# Substitutions in a nanobody against a Mycobacteriaceae ABM domain-containing protein

The target is an ABM domain-containing protein from Mycobacteriaceae.

Target sequence: MAITVLLELRFKPESVAAARELFGRALQDTRNFEGNLVTDVIIDEADEAHWIIYERWDSVEHDEAYRAFRAAEGRLVDLPALLAEPAVKTRYLDSDV

Starting nanobody, numbered sequentially: QVQLQESGGGLVQAGGSLRLSCAASAATFSDYIMGWYRQAPGKERAAAAAAGPSGASNAADSVKGRFTISRDNAKNTVYLQMNSLKPEDTAVYYCAALSDSEIVWSYWGQGTQVTVSS

All structures and binding outcomes here are computed predictions, and none has been measured.

## G52P/S101T

In the binder, G52 of CDR2 grazes target A68, and S101 of CDR3 forms a backbone-to-backbone hydrogen bond with target K89. Replacing both is predicted to diminish binding greatly, so the starting design remains the running best. The candidate cannot be placed reliably on the target. Proline and threonine both restrict the backbone, but their effects cannot be separated here.

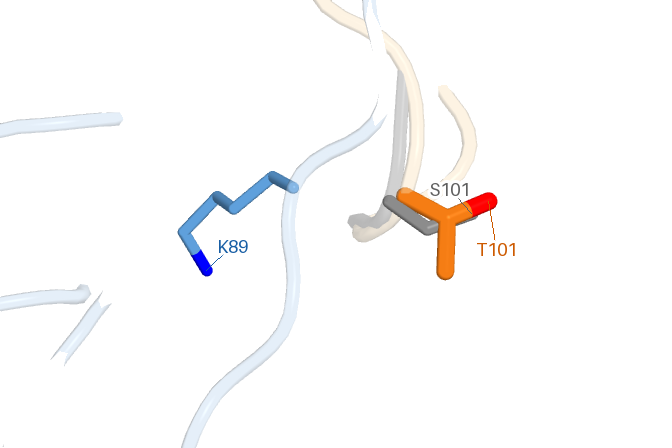
S101T beside target K89, with the old side chain in gray, the new one in orange and the target in blue. In every panel, a dashed line is a polar contact in that particular model; the text counts only contacts that most of the models share.

## P53A/N58Q/A59P

Within CDR2, P53 and A59 only brush target E64 and E73, respectively. N58 rests against target A68, F69 and A72 and hydrogen-bonds to the E73 backbone. The modelled interaction gets much weaker, and the candidate is dropped. No dependable binding position emerges. A longer amide may fit poorly at 58, or moving a proline may reshape the loop.

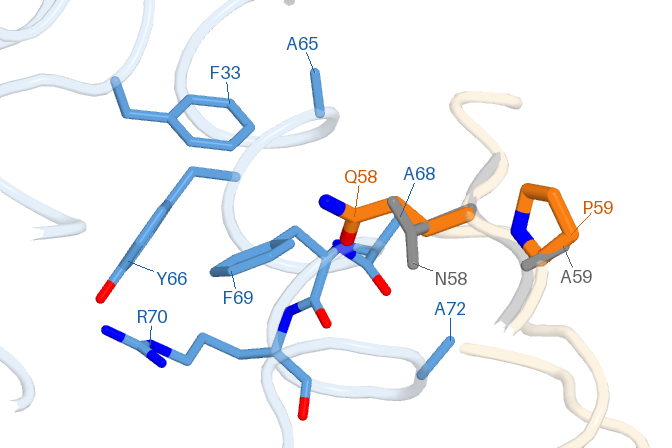
N58Q and A59P laid onto the earlier design's pose, near target A65, A68, F69, R70 and A72.

## A59D

This substitution changes only binder A59, which lies at the edge of target E73. It is expected to reduce affinity and is not kept. The binding position is again uncertain, though repulsion between the new aspartate and E73 is a plausible cause.

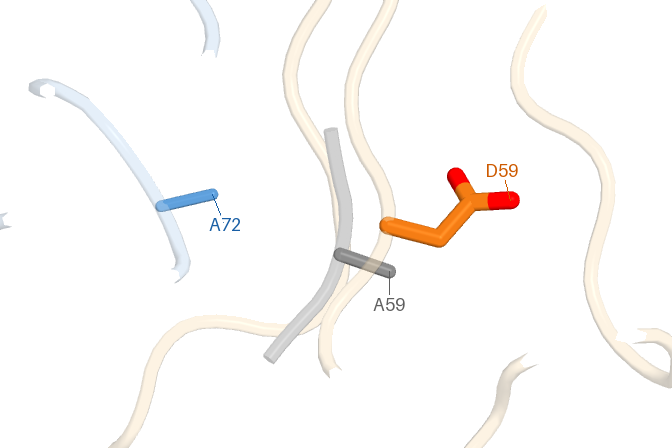
A59D near target A72.

## I33R/V104Y/W105Q

I33 of CDR1 skims target R67 and A71, while in CDR3, V104 lies against target P80 and W105 against A71. The candidate is far inferior by the score, leaving the starting design in place. Its placement is unreliable. Arginine near R67, extra bulk at P80 and the loss of a ring over A71 could each contribute.

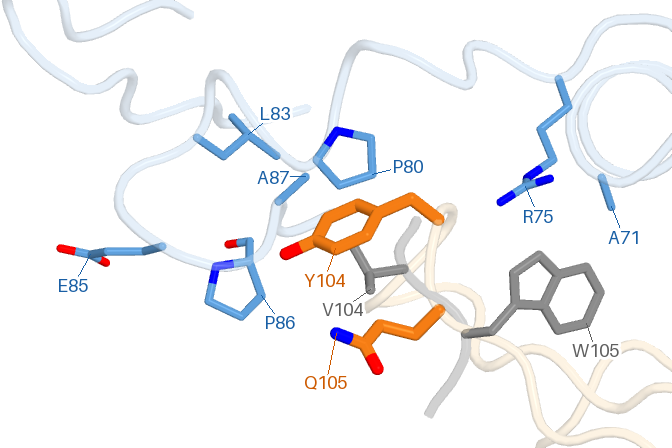
V104Y and W105Q with target residues including A71, R75, P80 and A87.

## L98F

L98, in the binder's CDR3, has no consistent contact with the target. Phenylalanine here is predicted to boost binding, and the candidate becomes the running best.

F98 reaches target A71 and R75, probably because its broad ring covers a methyl group and an arginine side chain that leucine cannot. Binder I33 also settles against A71, D100 leans on K89, and I103 gains a backbone hydrogen bond with A87. These gains appear to outweigh the loss of binder Y37's packing against R75 and of N58's contacts with A72 and the E73 backbone.

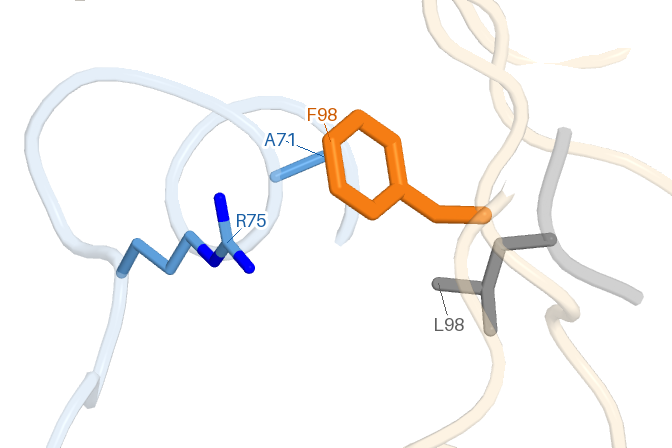
L98F beside target A71 and R75.

## I33Y/G52A/A56I

In the running best, binder I33 contacts target R67 and A71, G52 just reaches E64, and A56 sits against E64 and A65. With all three replaced, the modelled interaction gets stronger, and the set is carried forward.

Y33 lies against R67, A52 meets E64, and I56 spans target E61 and A65. Binder Y37 and N58 recover contact with R75 and A72, respectively, while A50 leaves A68, S54 loses its backbone hydrogen bond to E64, and D100 eases off K89. The larger side chains likely cover the target's helical surface more fully, although no single substitution can take the credit.

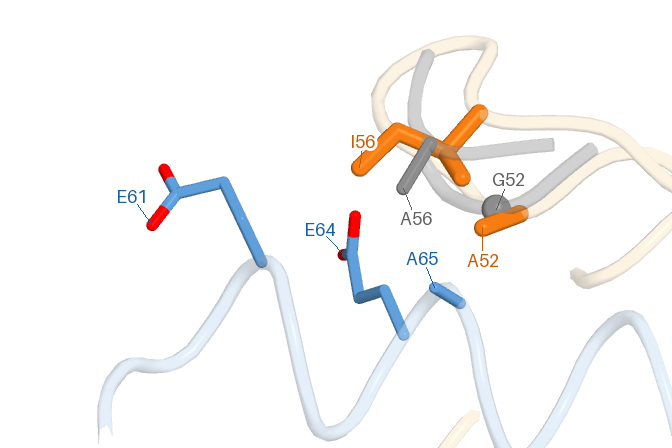
A56I and G52A against target E61, E64 and A65.

## D100W

Binder D100 forms salt bridges with K89 and R91 on a target strand. Tryptophan is expected to reduce affinity sharply and is discarded. No convincing pose remains. The substitution removes the charge pairing and adds a bulky ring, and either could unsettle CDR3.

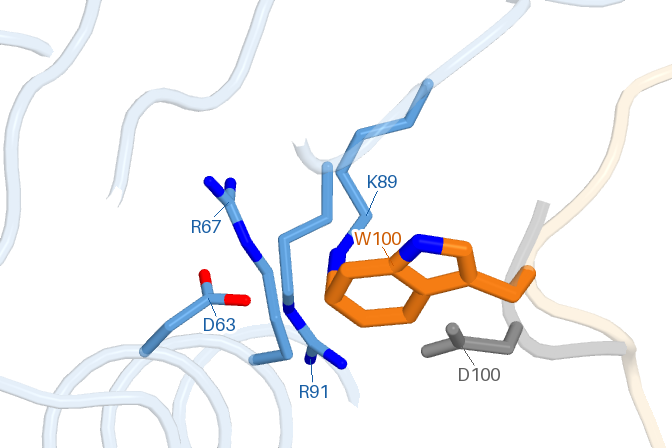
D100W among target D63, R67, K89 and R91.

## D100Y

Tyrosine replaces the same aspartate, the salt-bridge partner of target K89 and R91. The running best stands, as this candidate is predicted to diminish binding severely. Y100 does lie against both residues, but the binder shifts and its I103 loses target L7. The ring seems to gain contact at the expense of the loop's seating.

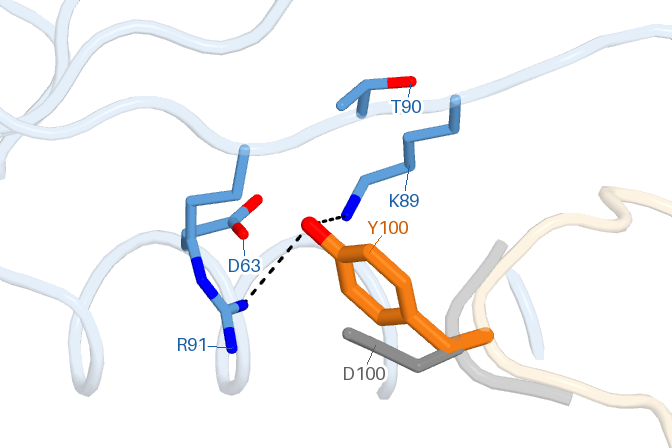
D100Y near target D63, K89, T90 and R91.

## S57F

S57 of CDR2 has only glancing contact with target A68. The phenylalanine candidate is inferior by the score and is set aside. F57 engages A68 no more closely, and binder Y37 loses its hydrogen bond to target R75. The ring apparently adds bulk without finding a surface to cover.

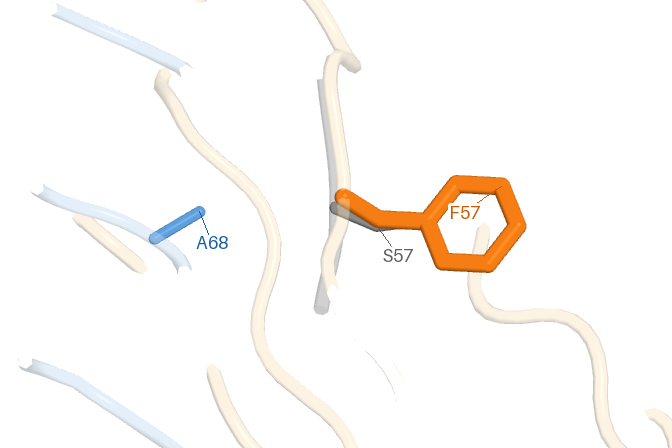
S57F near target A68.

## W105F

Binder W105 rests on target A71. The smaller ring is expected to enhance affinity, making this candidate the running best. F105 keeps the same contact, so the contacts do not explain the gain. Phenylalanine may simply fit more easily over so small a residue.

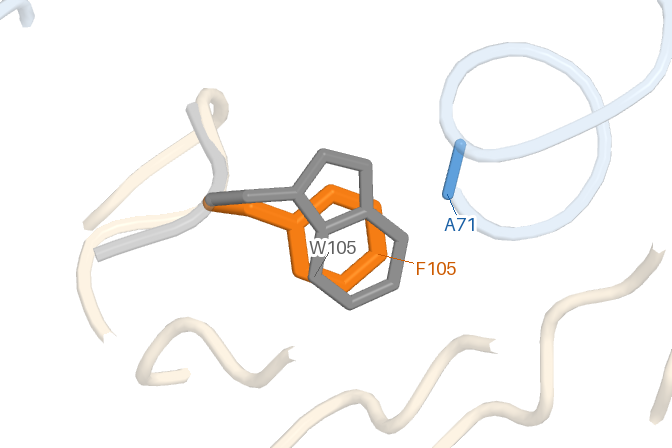
W105F beside target A71.

## I103N

I103 of CDR3 nestles against target L7, A87 and K89. With asparagine, the modelled interaction gets weaker, and isoleucine stays.

N103 leaves that patch and hydrogen-bonds to the backbone of target R70. Binder Y33 gains contact with A68 and A71, and Y37 bonds to the A72 backbone. However, binder S101 loses its backbone bond with K89, and N58 and D61 lose contacts with E73. A hydrophobic side chain at 103 probably anchors CDR3 against the target's strands.

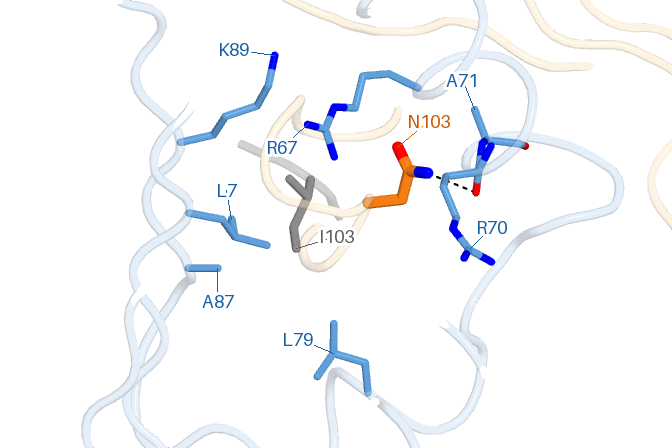
I103N with target residues including L7, R70, A87 and K89.

## D100P/S101T

In the current running best, binder D100 is modelled with a backbone hydrogen bond to target K89, and S101 pairs with the K89 backbone. The double substitution is predicted to diminish binding and is not adopted. T101 preserves the pairing, but P100 only grazes K89, and binder V104 lifts off target P80. Proline beside a β-branched residue may leave the loop too stiff.

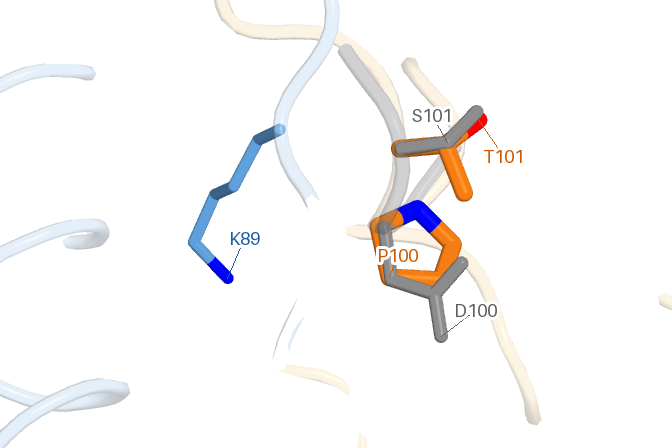
S101T and D100P near target K89.

## D100V

Valine alone replaces binder D100, whose backbone bonds to target K89. A large drop in affinity is expected, so the running best is unchanged. V100 makes only marginal contact with K89, and binder F105 loses target A71. The change seems to disturb the loop beyond the substituted position.

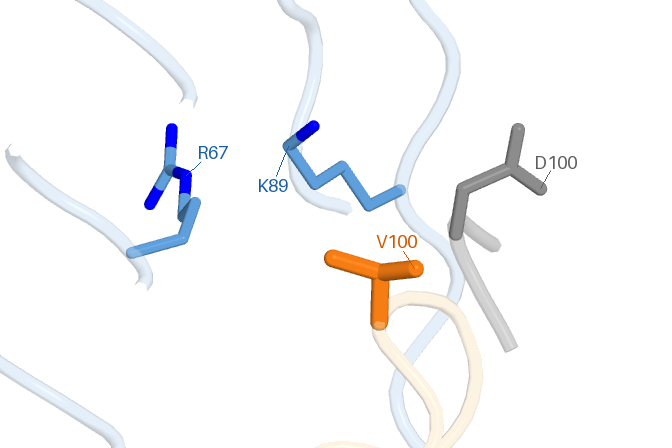
D100V near target R67 and K89.

## D100A/E102K

Binder D100 has its backbone bond to target K89, and E102 lightly touches A87 and K89. The modelled interaction becomes far weaker, and neither substitution is retained.

A100 scarcely reaches K89, and K102 brushes target A87 and V88. Binder Y33 gains A68, but both F98 and F105 come away from A71. Making the loop more positive near target K89 and R91 may displace it, though the two substitutions share the result.

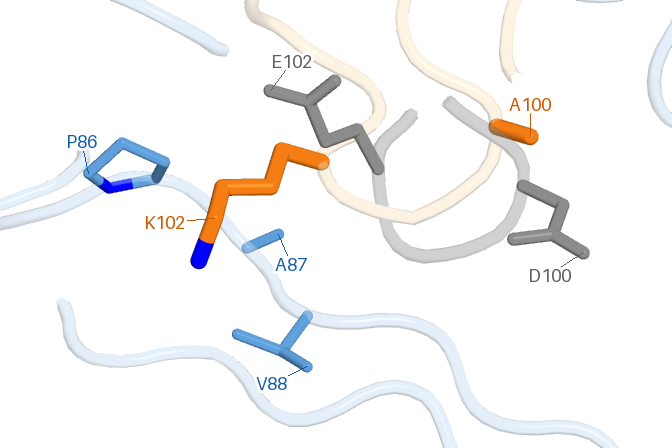
D100A and E102K near target P86, A87 and V88.

## F98W/D100P/S101T

Binder F98 covers target A71, while D100 and S101 bond to K89 through their backbones. This candidate ranks far below the running best by the score and is dropped.

W98 still contacts A71, T101 keeps its backbone pairing, and P100 just skims K89. The predicted loss exceeds that of D100P/S101T, which points to tryptophan at 98. It may be too large, though the contacts do not show why.

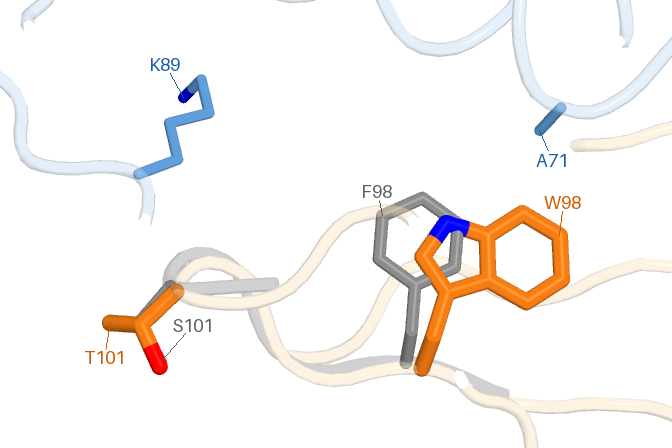
S101T and F98W with target A71 and K89.

## S99G/D100P

Binder S99 makes no lasting contact with the target, and D100 has its backbone bond to target K89. Together the substitutions are predicted to boost binding, and the candidate takes over as the running best.

G99 also stays clear of the target, and P100 only brushes K89, so new contacts do not account for the gain. Unlike the earlier P100 candidates, this one has glycine at 99 and retains S101. Glycine may let the loop adopt a turn that proline then holds, but neither substitution is tested alone.

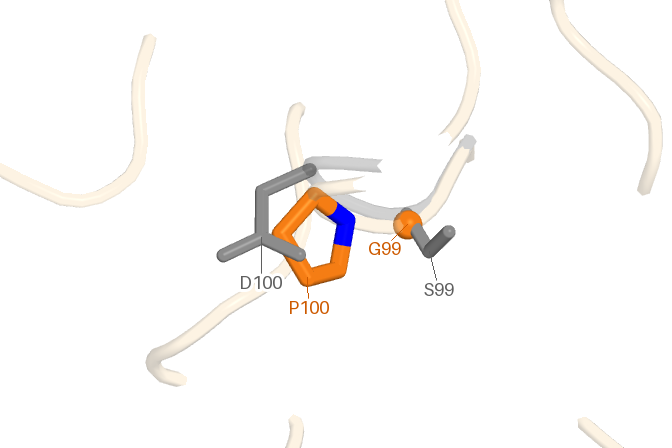
D100P and S99G, with no target residue close enough to be drawn.

## The best design

The best design overall carries I33Y/G52A/A56I/L98F/S99G/D100P/W105F. It is far superior to the starting design by the score, and its interface is predicted with confidence.

Final sequence: QVQLQESGGGLVQAGGSLRLSCAASAATFSDYYMGWYRQAPGKERAAAAAAAPSGISNAADSVKGRFTISRDNAKNTVYLQMNSLKPEDTAVYYCAAFGPSEIVFSYWGQGTQVTVSS

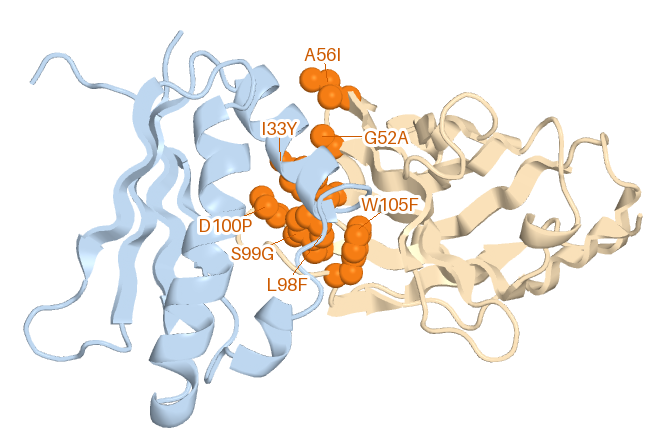
The whole final complex, with the target in pale blue, the binder in pale orange and the side chains that differ from the start as orange spheres.

## What the predictions favor

Target A71 is a hub, met by binder A50, F98 and F105 and hydrogen-bonded through its backbone by Y37. The predictions favor phenylalanine over tryptophan at both 98 and 105, and over leucine at 98.

Along the target's E61 to R67 stretch, binder Y33, A52 and I56 are favored as a set, with S54 bonding to E64. Binder N58 covers target A68, F69 and A72, and both it and D61 hydrogen-bond with E73.

On the target's strands, the predictions favor a hydrophobic residue at binder 103 for L7, A87 and K89. Nearby, S101 pairs with the K89 backbone and V104 covers target P80. Binder position 100 is sensitive, yet does not require a charge: aspartate gives way profitably only to proline, with G99 and S101 beside it.

The substitutions to avoid are tryptophan, tyrosine or valine at 100, asparagine at 103, phenylalanine at 57 and aspartate at 59. Every candidate with G52P, A59P, S101T or E102K also scores lower, though each of these appears only alongside other changes.